Designing a nanobody against NblA

The target was the phycobilisome degradation protein NblA from Oscillatoriales.

Target sequence: MEIQGDRLSTEQLVERILLSGEVSRIDREQLKLALLNDSITEKELVLIEQVLDRVRKGLLNIVDKNSI

Starting nanobody, numbered sequentially along the chain: QVQLVESGGGLVQAGGSLRLSCAASGNIFSLSIMGWYRQTPGSQRELVATILFAEVLPAGNTNYVDSVKGRFTISGDNAKNTVYLQMSSLKPEDTAVYYCNLKRYNGERRTMDIYWGQGTQVTVSS

Modelled complex:
Amino acid sequence: MEIQGDRLSTEQLVERILLSGEVSRIDREQLKLALLNDSITEKELVLIEQVLDRVRKGLLNIVDKNSI
Amino acid sequence: QVQLVESGGGLVQAGGSLRLSCAASGNIFSLSIMGWYRQTPGSQRELVATILFAEVLPAGNTNYVDSVKGRFTISGDNAKNTVYLQMSSLKPEDTAVYYCNLKRYNGERRTMDIYWGQGTQVTVSS
Repeated sequence: MEIQGDRLSTEQLVERILLSGEVSRIDREQLKLALLNDSITEKELVLIEQVLDRVRKGLLNIVDKNSI
Repeated sequence: QVQLVESGGGLVQAGGSLRLSCAASGNIFSLSIMGWYRQTPGSQRELVATILFAEVLPAGNTNYVDSVKGRFTISGDNAKNTVYLQMSSLKPEDTAVYYCNLKRYNGERRTMDIYWGQGTQVTVSS
């Protein structure tokens, strides 16, 4: 769920993933929560797809650590 | 366009176990969330459990409503387009129709398409 002004938006989440190069367990939970939100936008879905495309190409690492 | 078929419901004594299955007739695409909801007459459907599927991510990232934590386990087999709900330590309060739900990413429309199954009855006798 996205609450304007109070927590990471989907854009901020995706930017953090791209900067870190990693997709943690917490990141995957946040992606799931964004997808469960009935108000998810086309822009947000494109951003999430970009993360998945980079994972597919080997440009992001999937990790099981609990770090944010 | 996608059909969801639940199975595995039935009558069971309190304390017993059941395993529900939900098979999707089409592929779970690169990104989807499957889950289980339940409903009693006169009430709204209640979320029970969810699981994230993505082609390039490990299956997982599960969530549960508090009343079933430690008793129910959701799992999935992406290759078979199937989700399971293992229900243990069943209580009469778990009696409901259980519905499978799929939210599937449609890359052509850039939307999440939502599908529901027809439901399977679970009855827990005291």

All structures and binding outcomes here were predicted by computer, and none has been measured.

1. The first variant combined V56W and K103F. In the binder's CDR2 loop, Val56 rested against the target's Leu52, Val55 and Arg56, while Lys103 in CDR3 hydrogen-bonded to the backbone of target Leu36 and formed a salt bridge with Asp38. In summary, the prediction was a large setback. No reliable pose emerged, so the tryptophan's bulk and the loss of lysine's polar contacts both remained possible causes.

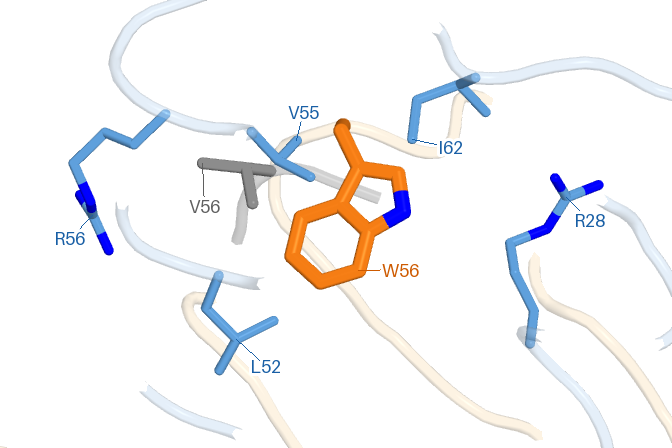
V56W near target Arg28, Leu52, Val55, Arg56 and Ile62, with the old side chain gray, the new one orange and the target's residues blue. In every panel, a dashed line is a polar contact in that particular model; the discussion ignores those that don't recur across predictions.

2. L31K replaced a CDR1 leucine that lay against the target's Leu35 and Leu52. Its computed effect on binding was strongly unfavorable. The binder could not be placed with confidence, plausibly because burying a charge between leucines is costly.

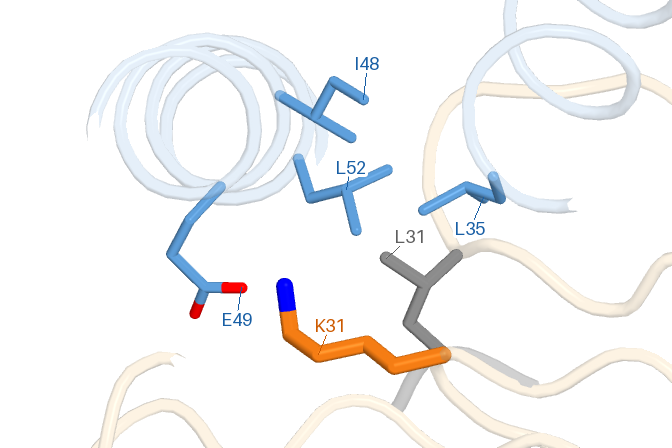
L31K, overlaid on the earlier design's pose, with target Leu35, Ile48, Glu49 and Leu52.

3. V56F and R110N changed the valine beside target Leu52, Val55 and Arg56, and a CDR3 arginine that touched target Val46 and paired with Glu42. Predicted affinity rose sharply relative to the start, and this became the working design. The pose shifted: Phe56 met the target's Val55, Arg56 and Ile62, and its backbone hydrogen-bonded to Arg28, while Asn110 only grazed Val46. Binder Leu31 gained target Leu45 and Glu49, though binder Ile33 and Thr50 lost their hold on Lys32. A flat ring probably suited the largely nonpolar patch, but neither replacement was tested alone.

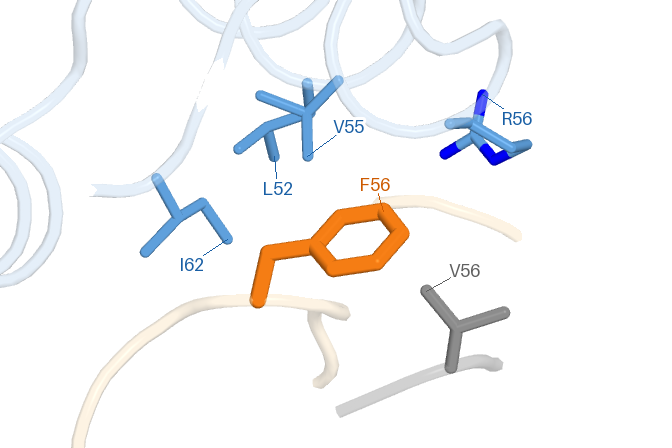
V56F with target Leu52, Val55, Arg56 and Ile62, the earlier binder overlaid on the variant's pose.

4. G107K and R109G altered two CDR3 residues that had no lasting contact with NblA. All told, the variant was predicted to bind more strongly, and both replacements joined the working design. The new residues made no consistent contact either, so the interface did not explain the gain. Moving a flexible glycine along the loop may have changed its preferred shape.

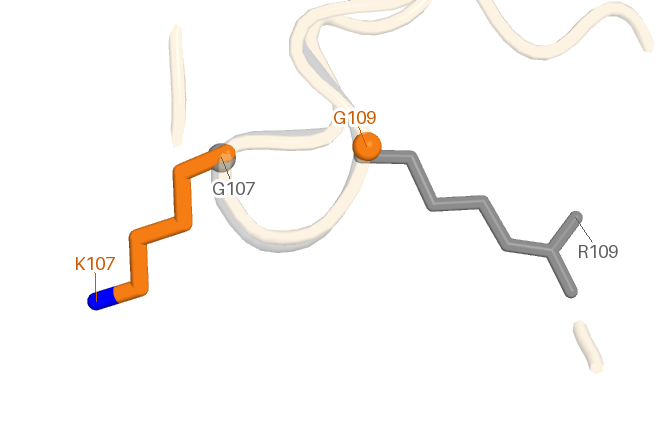
G107K and R109G, with no target residue near enough to draw.

5. L31W and A59Y introduced two aromatic side chains. Binder Leu31 now sat among the target's Leu35, Leu45, Glu49 and Leu52, and Ala59 in CDR2 made a backbone hydrogen bond to target Lys32. The prediction marked this as probably a much worse binder. It gave no dependable pose; either large residue might have crowded a site that had accommodated a smaller one.

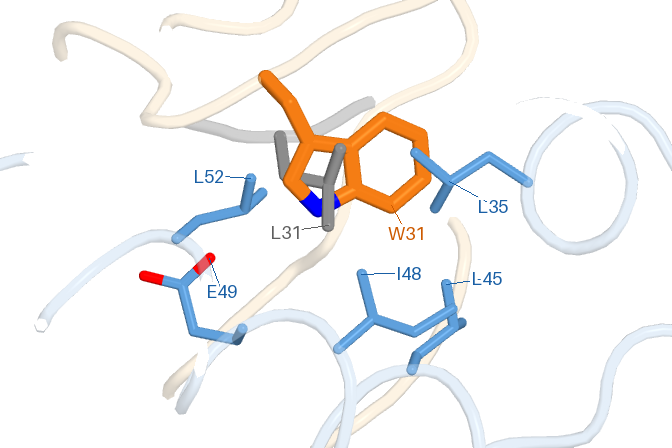
L31W with target Leu35, Leu45, Ile48, Glu49 and Leu52.

6. A59K changed only the alanine whose backbone bonded to target Lys32. Modelled recognition of the target was far poorer, and the arrangement of the complex became uncertain. A positive charge near Lys32 could have been repelled, although a simple need for a small residue would also fit the earlier tyrosine variant.

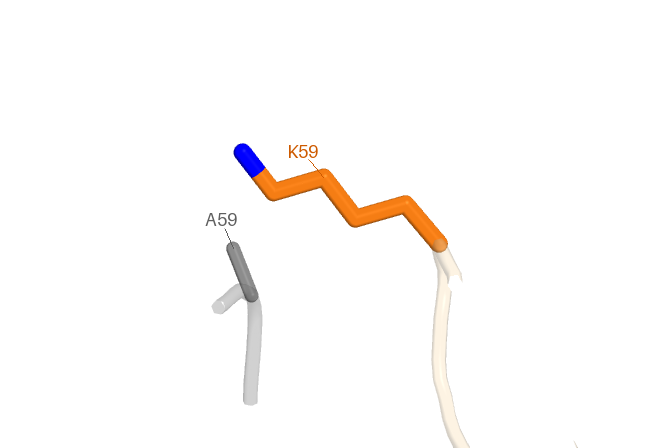
A59K, overlaid on the earlier design's pose, with no target residue near enough to draw.

7. I33L and T111K replaced a CDR1 isoleucine touching target Leu35 and a CDR3 threonine touching target Glu42. The computed result amounted to a major setback. Lysine might have seemed a natural partner for glutamate, but there was no trustworthy pose to show such a pair. Its length, or the altered branching at binder position 33, may have disturbed the fit.

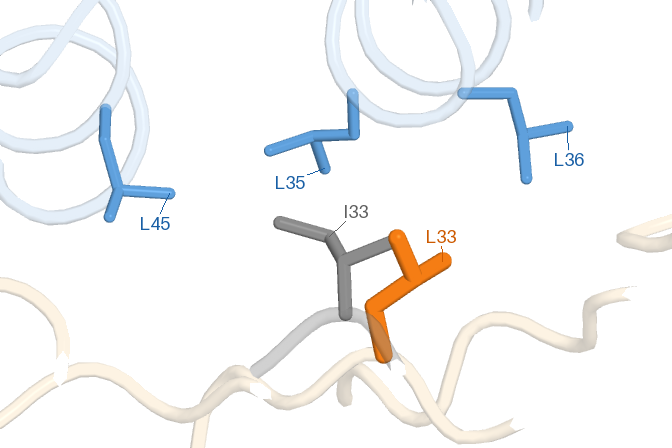
I33L with target Leu35, Leu36 and Leu45.

8. K103H and Y105K both fell in CDR3. In the working design, Lys103 only brushed the target's Asp38 and Ile40, whereas Tyr105 lay across Leu45, Val46 and Glu49. The predicted effect on binding was highly unfavorable, with no well-defined complex. Removing a ring from that helical surface was a plausible cost, but the histidine could also have been responsible.

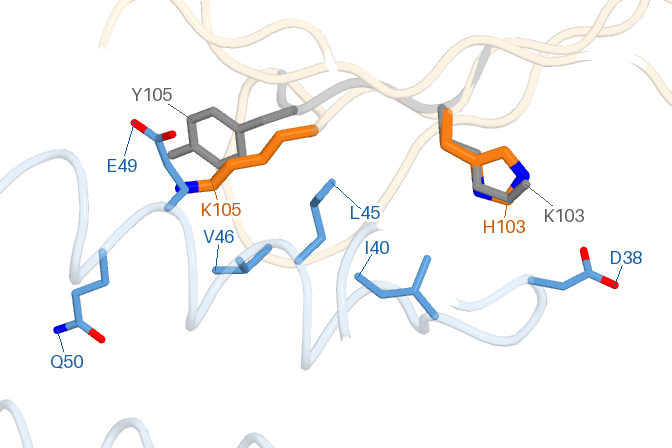
Y105K and K103H, overlaid on the earlier design's pose, with target Asp38, Ile40, Leu45, Val46 and Glu49.

9. L31F and N110D changed the binder leucine nestled among target Leu35, Leu45 and Leu52, and the asparagine at the edge of target Val46. Expected affinity fell steeply relative to the working design, and no pose was convincing. Phenylalanine may have been too broad, as suspected for tryptophan, or the aspartate may have been unwelcome near the target's Glu42.

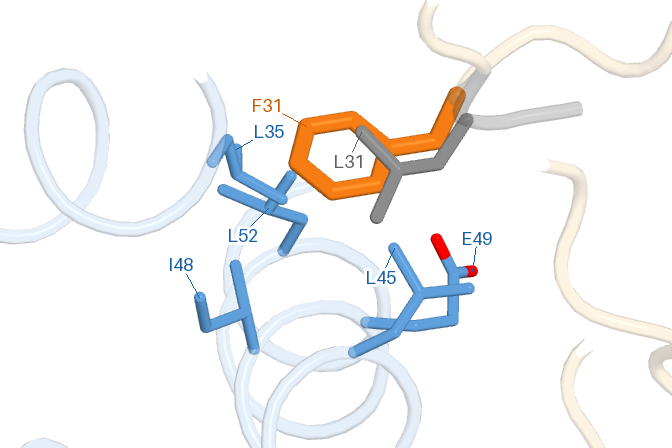
L31F, overlaid on the earlier design's pose, with target Leu35, Leu45, Ile48, Glu49 and Leu52.

10. P58M came with M112T. Pro58 in CDR2 contacted the target's Arg28, Glu29 and Lys32; Met112 in CDR3 contacted Thr41, Glu42 and Leu45, with a backbone hydrogen bond to Glu42. Overall, the variant was predicted to bind far more weakly. Its placement was unresolved, but losing either proline's rigidity or methionine's long nonpolar reach could have loosened a loop.

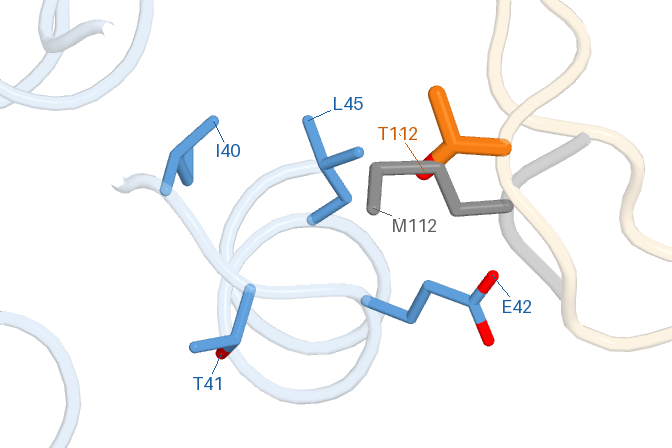
M112T with target Ile40, Thr41, Glu42 and Leu45.

11. I33Q and T111G revisited the binder residues lying against target Leu35 and Glu42, respectively. By the computed estimate, this was probably a much poorer binder. Gln33 found no stable contact, Gly111 scarcely reached Glu42, and binder Tyr37 lost a hydrogen bond to target Asp38. Together with variant 7, this suggested that the original shape mattered at one or both positions.

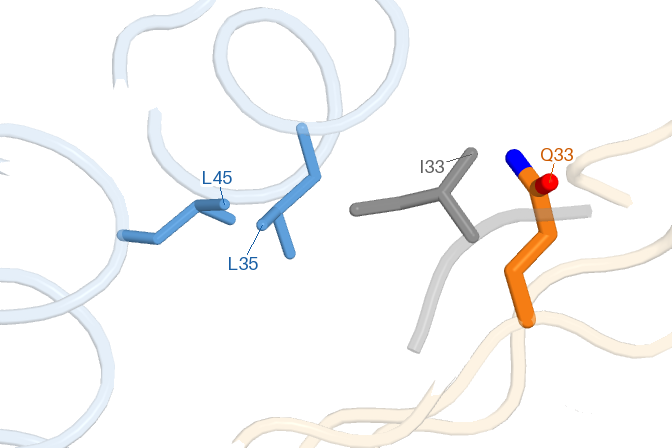
I33Q with target Leu35 and Leu45.

12. F56L and P58Y were both in CDR2, where Phe56 covered the target's Leu52, Val55, Arg56 and Ile62, and Pro58 met Arg28, Glu29 and Lys32. Predicted recognition of NblA was much poorer. Leu56 kept only target Leu52 and Val55, Tyr58 made no lasting contact, and binder Gly60 lost its backbone hydrogen bond to Lys32. Thinner packing at both sites probably contributed.

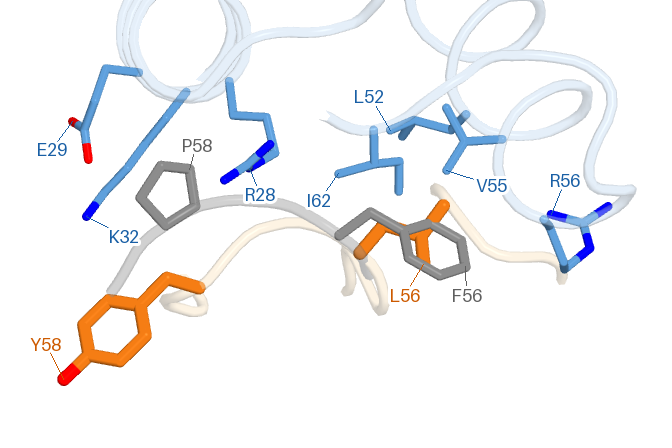
F56L and P58Y with target Arg28, Glu29, Lys32, Leu52, Val55, Arg56 and Ile62.

13. L57E and N110V replaced a CDR2 leucine touching target Arg28 and Leu52, and the asparagine skimming target Val46. In short, the prediction was a severe setback. Glu57 formed a salt bridge with Arg28, and Val110 met target Glu42 and Leu45. However, position 57 let go of target Leu52, the pose shifted, and binder Leu31 lost Leu45 and Glu49. The new charge pair apparently did not repay the lost packing.

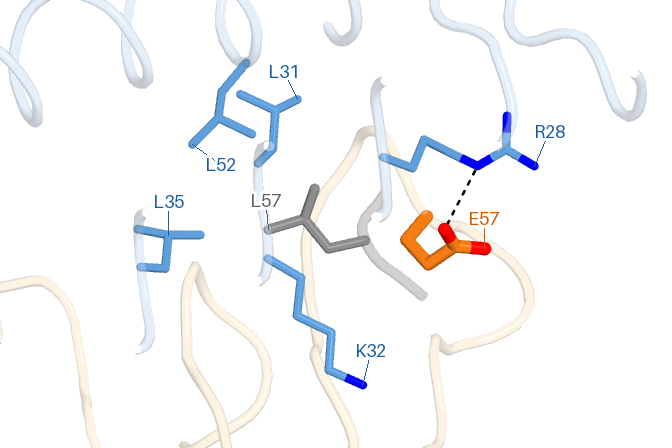
L57E with the target's Arg28, Leu31, Lys32, Leu35 and Leu52.

14. L52I and N110E changed the binder's own Leu52, a CDR2 residue against target Lys32, Leu35 and Leu36, and again the asparagine near target Val46. The computed effect on binding was roughly neutral, and neither replacement was kept. Ile52 held the same partners and Glu110 remained peripheral, suggesting that these sites tolerated a rebranched hydrophobic chain and a flexible acid, respectively.

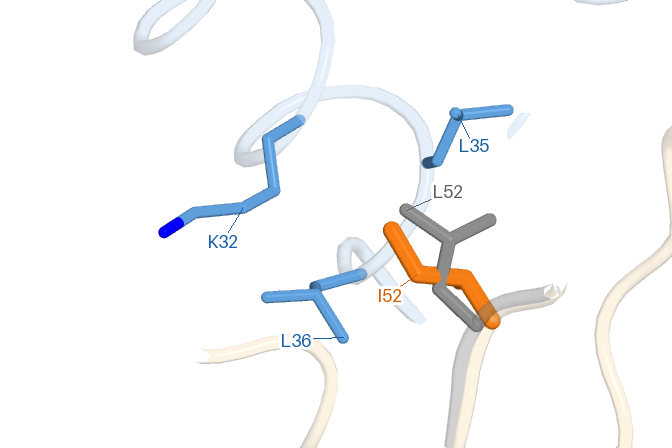
L52I with target Lys32, Leu35 and Leu36.

15. P58W and Y105H replaced the proline beside target Arg28, Glu29 and Lys32, and the tyrosine over target Leu45, Val46 and Glu49. Modelled affinity dropped far below that of the working design. Trp58 spread across the target's Arg28, Leu31, Lys32, Leu35, Ile48 and Leu52, while His105 lost Val46. Broader contact was not enough, perhaps because proline's loop constraint or tyrosine's larger ring was worth more.

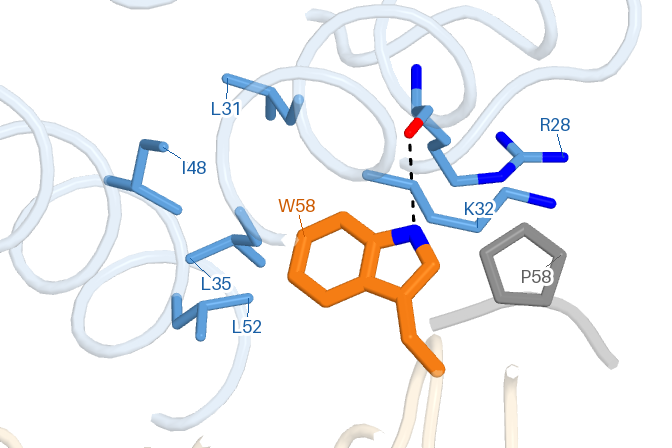
P58W with the target's Arg28, Leu31, Lys32, Leu35, Ile48 and Leu52, the earlier binder overlaid on the variant's pose.

16. L31V shortened the binder residue facing target Leu35, Leu45, Glu49 and Leu52, while E55K reversed a CDR2 charge that had paired with target Arg56. All told, the variant was expected to bind much more weakly. No credible pose was found. Valine may have left a gap, and lysine would have turned an attraction to Arg56 into likely repulsion.

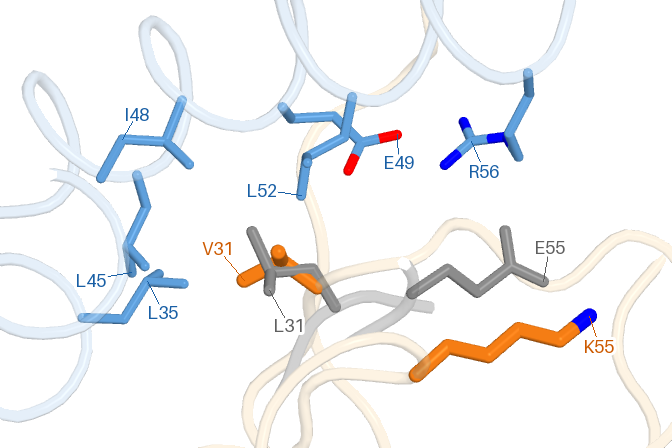
L31V and E55K with target Leu35, Leu45, Ile48, Glu49, Leu52 and Arg56.

17. K103A trimmed the CDR3 lysine that lightly touched target Asp38 and Ile40. The calculation pointed to a probably far worse binder, with no settled pose. Such faint contacts did not explain so large an effect. Lysine may have attracted Asp38 from a distance or supported CDR3, either of which would fit the phenylalanine and histidine variants too.

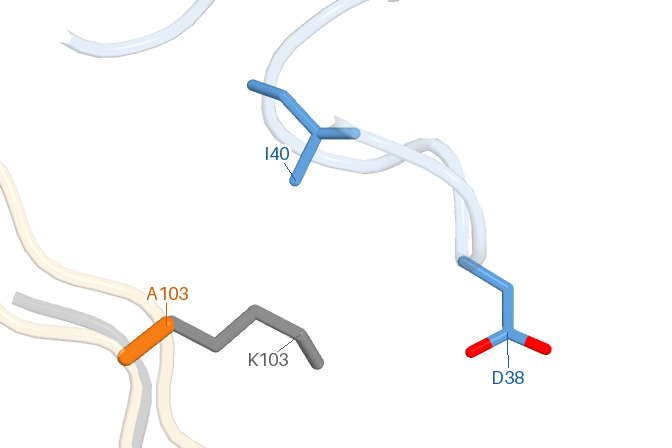
K103A, overlaid on the earlier design's pose, with target Asp38 and Ile40.

18. L31I and N110L changed the binder leucine among target Leu35, Leu45, Glu49 and Leu52, and the asparagine bordering target Val46. Recognition of the target was predicted to be far poorer. Ile31 traded Leu45 for Ile48, Leu110 hardly reached Val46, and binder Thr111 and Met112 lost packing against Glu42 and Thr41, respectively. Leucine's exact shape seemed to matter at position 31, though Leu110 may have shared the blame.

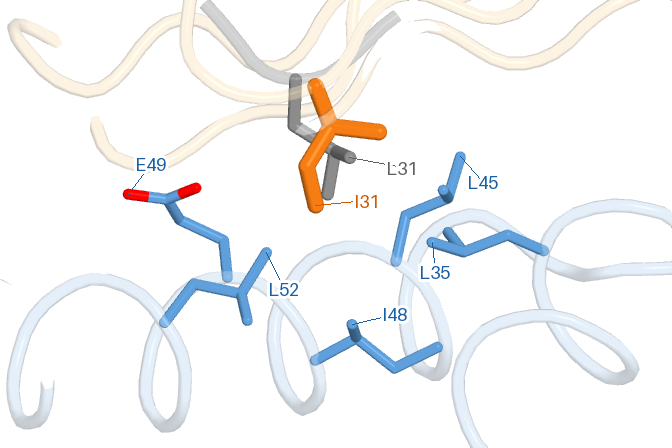
L31I with target Leu35, Leu45, Ile48, Glu49 and Leu52.

19. T50L replaced a CDR2 threonine that only just reached target Leu36. In summary, the prediction was an improvement, and the replacement entered the working design. Leu50 settled against the target's Leu36 and Asn37, and framework Asn63 gained a hydrogen bond to the Leu36 backbone. Thr50 had already lost its bond to target Lys32 in variant 3, so a longer nonpolar chain probably filled space at little cost.

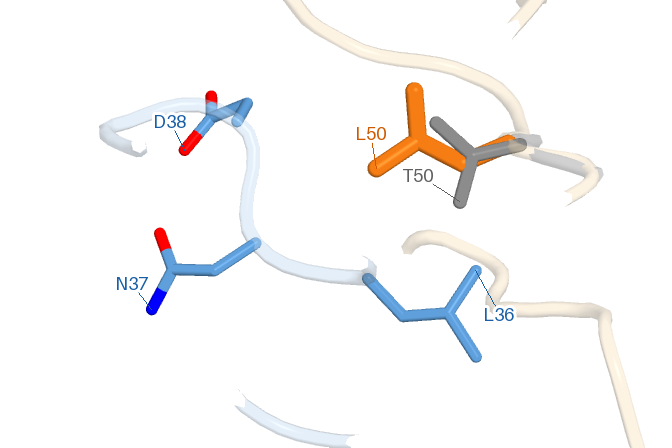
T50L with target Leu36, Asn37 and Asp38.

The best design overall was variant 19, carrying T50L, V56F, G107K, R109G and R110N. It had a confidently modelled interface and was predicted to bind far better than the starting nanobody.

Final sequence: QVQLVESGGGLVQAGGSLRLSCAASGNIFSLSIMGWYRQTPGSQRELVALILFAEFLPAGNTNYVDSVKGRFTISGDNAKNTVYLQMSSLKPEDTAVYYCNLKRYNKEGNTMDIYWGQGTQVTVSS

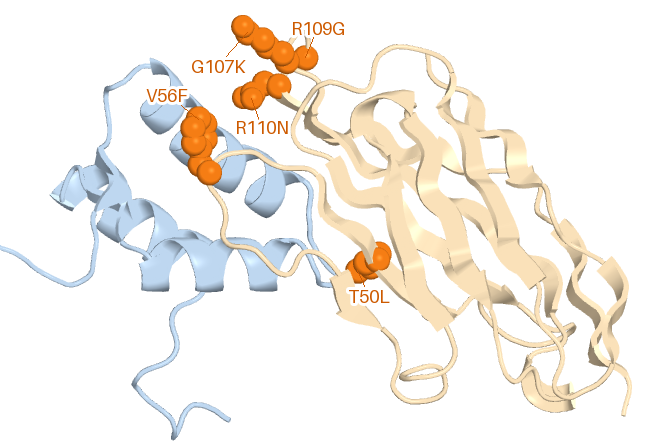
The whole final complex, with the target pale blue, the binder pale orange and the side chains that differ from the start as orange spheres.

Against NblA, the predictions favored closely fitted nonpolar side chains. At binder position 31 that meant leucine, facing the target's Leu35, Leu45 and Leu52. Every alternative appeared in a much poorer variant, although only lysine was tested alone. In CDR2 they favored leucine at 50 against target Leu36, leucine or isoleucine at 52, and phenylalanine at 56 over target Val55, Arg56 and Ile62, followed by a nonpolar Leu57, a rigid Pro58 and a small Ala59.

The favored designs also kept binder Glu55 opposite target Arg56, and Tyr105, Thr111 and Met112 along the target surface from Thr41 to Glu49. These, like Ile33 and most of the CDR2 preferences, were judged only through paired replacements. Binder Lys103 mattered on its own despite its slight contact. The predictions argued against putting a charge into the leucine cluster, enlarging binder positions 58 and 59, removing Lys103, or trading established packing for a new salt bridge.